# Interface substitutions in a minibinder against a SnoaL-like protein

The target is a SnoaL-like domain-containing protein from Alphaproteobacteria.

Target sequence: MAATMEALMNKSELLKEWYARVWEQGDVEAIDQFFAQDTMAEGLIPEMQVGADDFRDFVSAFRYHLGDIRVDIPKTIENGDWLSAILHVHTSRADNGAPIEVTGQVMARYKDGKIVEAYNQFDLISLFEQLGQMPADTLPICMTGQRLEWR

Starting minibinder sequence: NSHLKPSPSDDPEFRAVAEVAVEFMNALVDGASDERLDAISARLLDLAKAVKNEDVGAIGRFGNRVIERLRELARARRQ

All structures and changes in binding described here are computational predictions, not laboratory measurements.

## The N-terminal loop and the middle of helix 3

S7L, in the binder's N-terminal loop, is predicted to strengthen binding. Ser7 has no persistent partner, whereas Leu7 rests against target Gln133. The larger, nonpolar side chain probably covers surface that serine cannot reach. This mutant becomes the parent, the design on which further substitutions are made and against which they are judged.

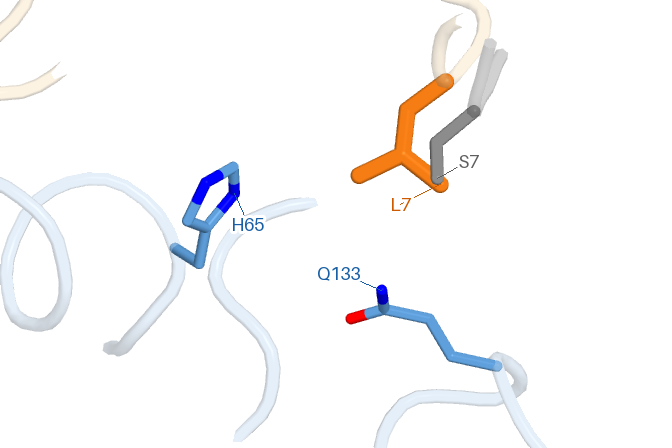
S7L beside target His65 and Gln133, with the old side chain in gray, the new one in orange and the target's residues in blue. Only one of the repeated predictions is pictured each time, with dashes for its possible hydrogen bonds; the discussion ignores those that don't recur across predictions.

Together, A58N and F62V in helix 3 are computed to be strongly unfavorable. In the parent, Ala58 lies against target Asp57, while Phe62 spans target Ile45, Met48, Asp54, Asp57 and Phe58. The mutant cannot be placed reliably on the target, so its contacts are unknown. Valine may be too small for this partly hydrophobic patch and asparagine too large for the alanine site, but the two effects cannot be separated. The parent is kept.

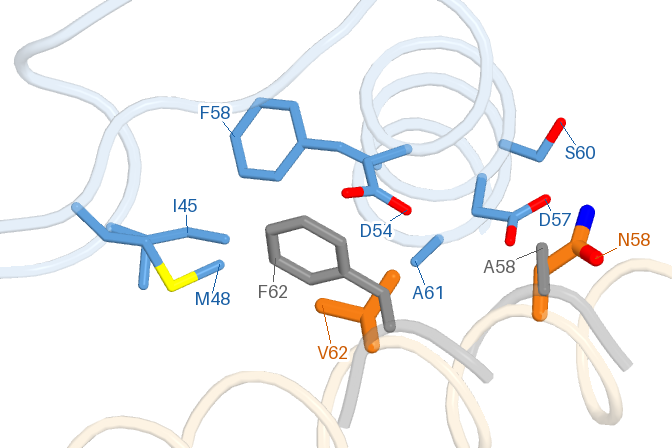
F62V and A58N with target Ile45, Met48, Asp54, Asp57 and Phe58.

With L7R in the loop and R65K in helix 3, the modelled interaction is essentially unchanged. Arg7 still touches target Gln133 and adds a hydrogen bond to target His65 and a salt bridge to target Asp95, although repulsion from nearby target Arg93 may offset these gains. Lys65 preserves the arginine's contact with target Met48 and its salt bridge to target Asp54, while binder Phe62 loses touch with that methionine. Neither substitution is carried forward.

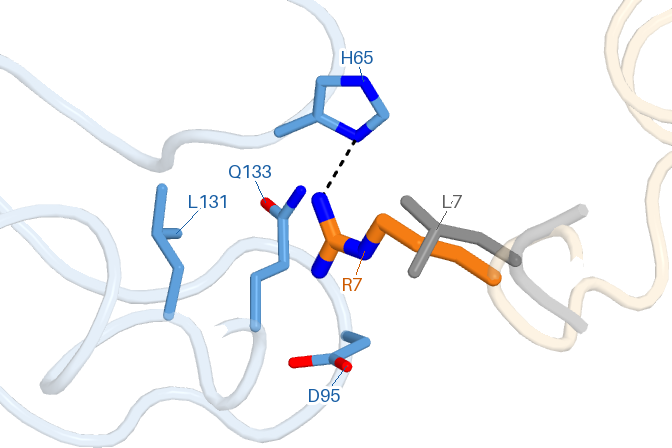
L7R among target His65, Asp95, Leu131 and Gln133.

## Around target Tyr64 and Asp57

The mutant carrying F14I in helix 1 and D55E in helix 3 is a much poorer predicted binder and is set aside. Binder Phe14 covers both Tyr64 and His65 of the target, but isoleucine reaches only the tyrosine, which binder residue 55 touches as either aspartate or glutamate. Farther away, binder Phe62 parts from target Met48, and binder Arg77 loses its salt bridge to target Glu47. Removal of the aromatic ring is a plausible cause, though the glutamate may contribute.

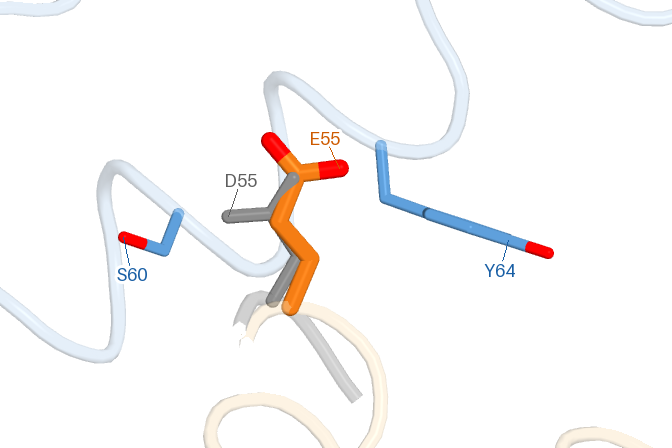
D55E next to target Ser60 and Tyr64.

Combining F14Y with A58R is expected to hurt binding severely. Locally the mutant gains contacts: Tyr14 keeps the ring packing and hydrogen-bonds to target His65, and Arg58 forms salt bridges with target Glu29 and Asp57. However, target Tyr64 loses its hydrogen bond with binder Asp11 and its packing with binder Asp55 and Val56, acquiring a hydrogen bond to binder Ser9 instead. The added bulk may shift the binder at a cost that the new polar contacts do not repay. The parent stands.

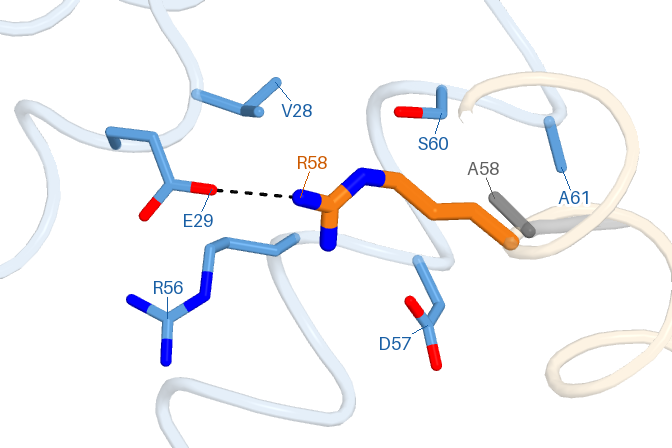
A58R with target Glu29, Arg56, Asp57 and Ser60.

The modelled interaction also gets much weaker with S9F in the loop and F62Y in helix 3, and both are dropped. Binder Ser9 only grazes target Tyr64, and Phe9 finds no lasting contact. Tyr62 retains target Ile45, Asp57 and Phe58 but gives up Met48 and Asp54. Its hydroxyl may be hard to accommodate in this patch, although an effect of Phe9 on the loop cannot be excluded.

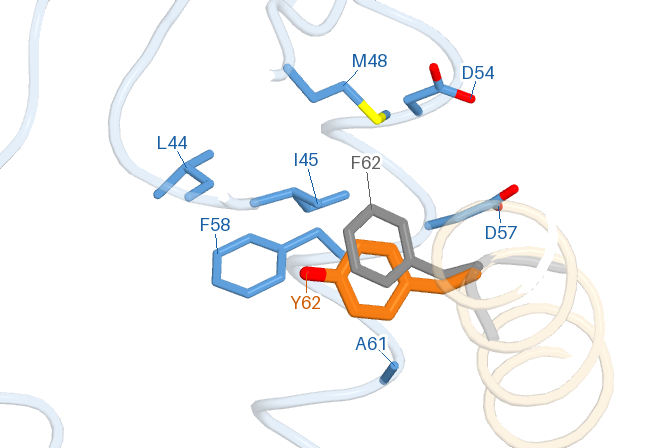
F62Y against target Ile45, Met48, Asp54, Asp57 and Phe58.

## The flanks of helix 3 and the target loop around Met48

D55Q and R69F, both in helix 3, are together computed to be favorable. Gln55 touches target Ser60 as well as Tyr64, and it removes a negative charge from a helix that faces several acidic residues. Arg69 touches target Met48 and hydrogen-bonds to the backbone of target Glu47; Phe69 exchanges that bond for broader packing across target Ile45, Glu47 and Met48.

Neighboring contacts also change. Binder Ala58 gains target Ala61, and binder Arg65 bonds to the backbone of target Gln49, while binder Phe62 releases target Ile45 and binder Leu73 and Arg77 lose their hold on target Glu47. Either substitution could supply the benefit, and both enter the parent.

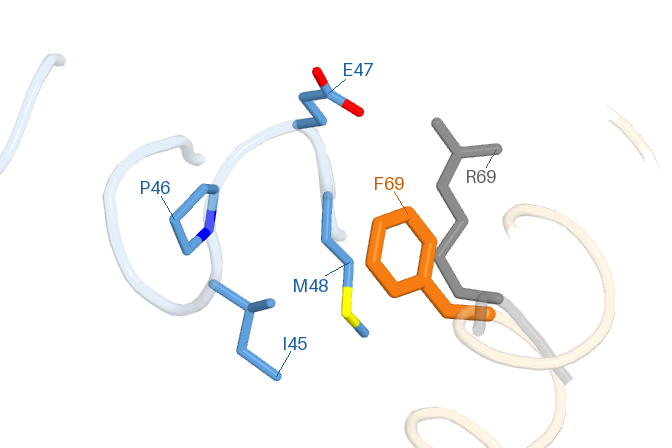
R69F beside target Ile45, Pro46, Glu47 and Met48.

The reversion Q55D, paired with R65K, is predicted to weaken binding and is not retained. Asp55 loses target Ser60, and Lys65 keeps the salt bridge to target Asp54 but not the backbone hydrogen bond to target Gln49. Binder Ala58 and Phe62 also lose target Ala61 and Met48, respectively. Since R65K makes little difference alongside L7R, the reversion may be responsible. In this parent, however, arginine's branched head group has an extra bond to lose.

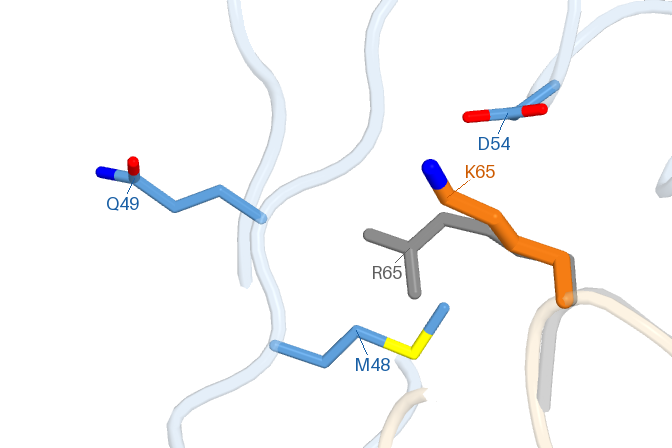
R65K with target Met48, Gln49 and Asp54.

On its own, N53V in the loop before helix 3 gives a far poorer predicted binder. Asn53 merely brushes target Tyr64 and Val53 has no stable contact, so the interface contacts do not explain the size of the loss. Asparagine can cap helices and adopt turn conformations that suit valine poorly, which suggests a possible structural role. The parent keeps Asn53.

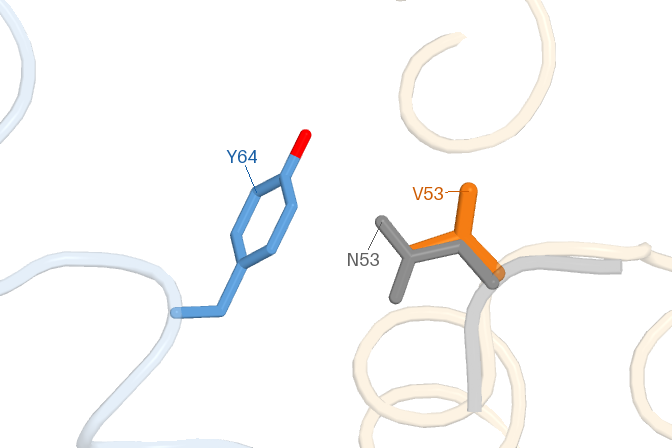
N53V near target Tyr64.

V56I and F69K, in helix 3, leave predicted binding about where it is. Ile56 sits against target Tyr64 as valine does. Lys69 loses target Ile45 but still touches Glu47 and Met48, and it hydrogen-bonds to the Glu47 backbone. Binder Leu73 regains that glutamate, while binder Asp11 loses its bond to target Tyr64. Unless Ile56 is compensating, an aromatic ring at position 69 appears dispensable. The parent is unchanged.

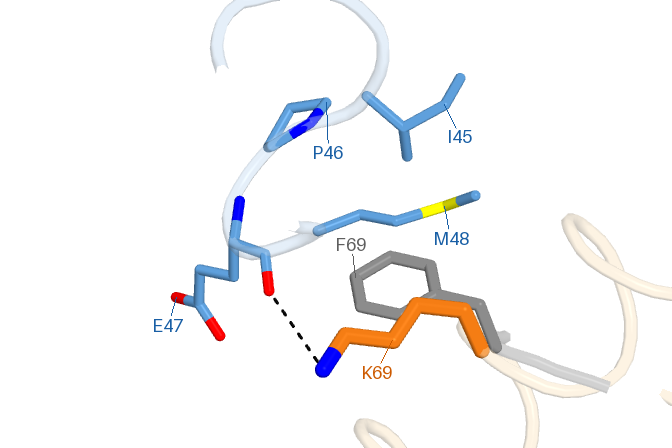
F69K alongside target Ile45, Pro46, Glu47 and Met48.

## Helix 3 against the target helix

The single substitution A58K is computed to be highly unfavorable. The parent's alanine fits against target Asp57, Ser60 and Ala61. Lysine adds a hydrogen bond to Ser60 but loses Ala61, and binder Phe62 separates from target Met48. The helices probably approach too closely here for a long side chain, even one whose charge complements the nearby aspartate. This reading also fits the mutants containing A58N and A58R, and alanine stays.

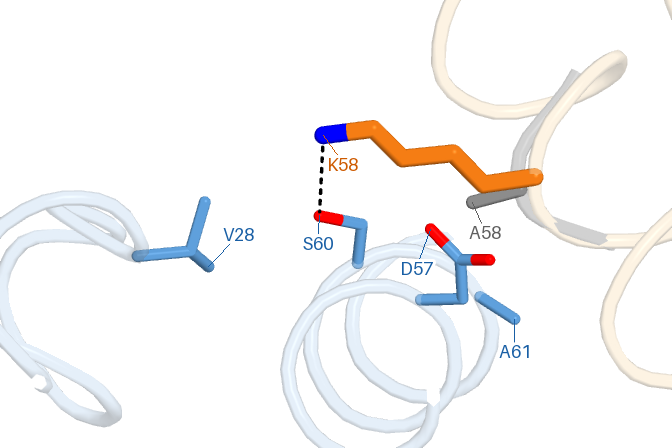
A58K facing target Asp57, Ser60 and Ala61.

N1M at the N-terminus and I59H in helix 3 are jointly expected to be neutral, and neither is adopted. Binder Asn1 has only a glancing contact with target Trp150, and Met1 has no steady one. His59 keeps target Ala61 but trades isoleucine's packing against target Tyr64 for contact and a hydrogen bond with target His65. That bond may balance the lost packing, which includes that of binder Ala58 against target Ser60 and Ala61.

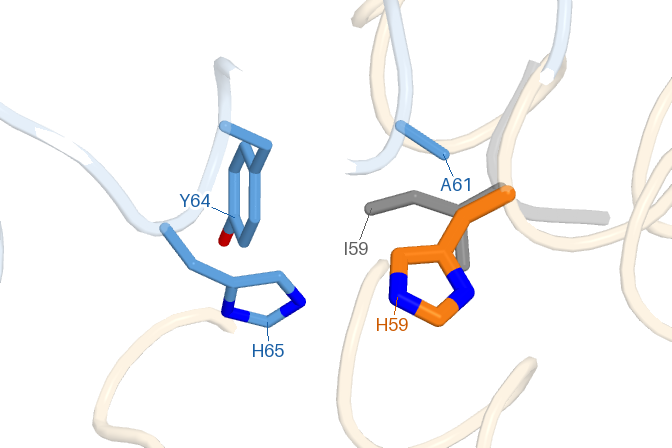
I59H with target Ala61, Tyr64 and His65.

With I59Y and R61D, the modelled interaction gets far weaker, so the parent is retained. Tyr59 touches target Ala61 but loses Tyr64 without gaining the bond that histidine makes. At binder position 61, a salt bridge to target Asp57 gives way to two neighboring negative charges. Repulsion is a likely contributor, although this mutant does not isolate it.

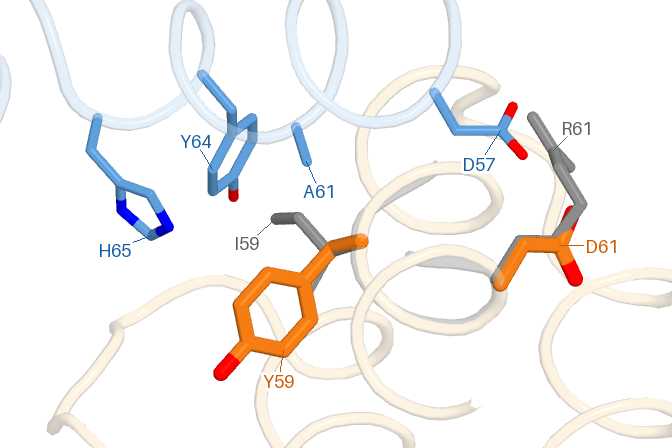
I59Y and R61D opposite target Asp57, Ala61, Tyr64 and His65.

## Aromatic contacts and the interface edges

F62L is expected to hurt binding. The parent's Phe62 reaches target Met48, Asp54, Asp57 and Phe58, whereas leucine holds only Phe58, and binder Ala58 loses target Ala61. Hydrophobicity alone seems insufficient. Taken with the valine and tyrosine mutants, this suggests a site suited to a broad ring without a polar tip, and phenylalanine remains.

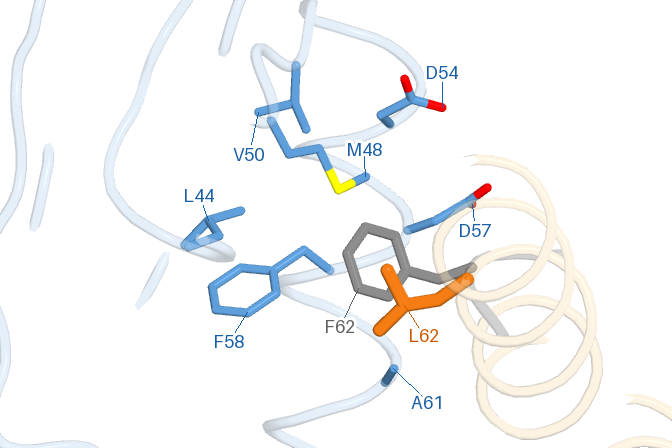
F62L amid target Met48, Asp54, Asp57 and Phe58.

F14M, in helix 1, is predicted to weaken binding and is discarded. Like isoleucine, methionine keeps target Tyr64 but loses His65, and binder Ala58 again slips from target Ala61. A flat ring probably bridges the tyrosine and histidine better than an aliphatic chain, although the mutant containing F14Y shows that keeping a ring is no guarantee.

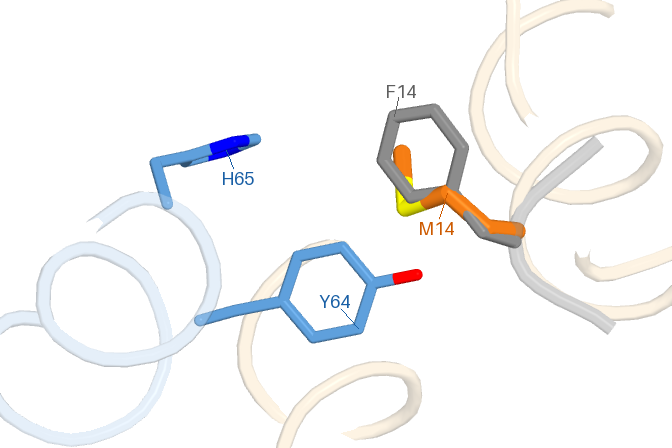
F14M beside target Tyr64 and His65.

The mutant with L4F in the N-terminal loop and L73K in helix 3 is a better predicted binder. Leu4 touches target Trp150 in the starting design but no longer does so consistently in the parent, and Phe4 restores that contact. Binder residue 73 only skims target Glu47, whether as leucine or lysine. Aromatic packing is the more visible explanation, but longer-range attraction between lysine and glutamate may also help. Both substitutions are kept.

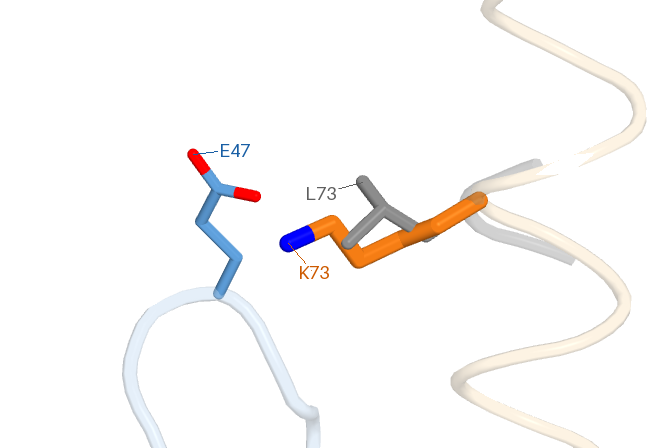
L73K near target Glu47.

## The interface as a whole

The best design combines L4F, S7L, D55Q, R69F and L73K. It is a far better predicted binder than the starting design, and its interface is modelled with confidence.

Final sequence: NSHFKPLPSDDPEFRAVAEVAVEFMNALVDGASDERLDAISARLLDLAKAVKNEQVGAIGRFGNRVIEFLREKARARRQ

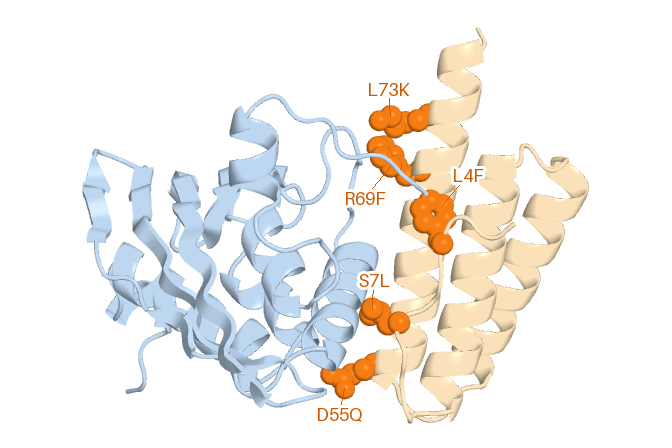
The whole final complex, with the target in pale blue, the binder in pale orange and the side chains that differ from the start as orange spheres.

The predictions favor an interface carried by binder helix 3. A small alanine at position 58 suits the close approach to the target helix, and phenylalanine at 62 covers the patch around target Met48 and Phe58. Positive side chains at 61 and 65, both arginine in the best design, pair with target Asp57 and Asp54. Binder Val66 and Phe69 cover the target loop at Ile45 and Met48, though lysine appears acceptable at 69.

Around target Tyr64, the favored binder arrangement is phenylalanine at 14, a hydrogen bond from Asp11, and packing from Gln55, Val56 and Ile59, with some latitude at 56 and 59. At the edge, large nonpolar residues at binder positions 4 and 7 reach target Trp150 and Gln133.

The predictions argue against enlarging binder residue 58, replacing the phenylalanines at 14 and 62, putting valine in place of Asn53 and, probably, setting an acid opposite target Asp57. They give little reward for new hydrogen bonds or salt bridges that come at the expense of close packing in the center of the interface.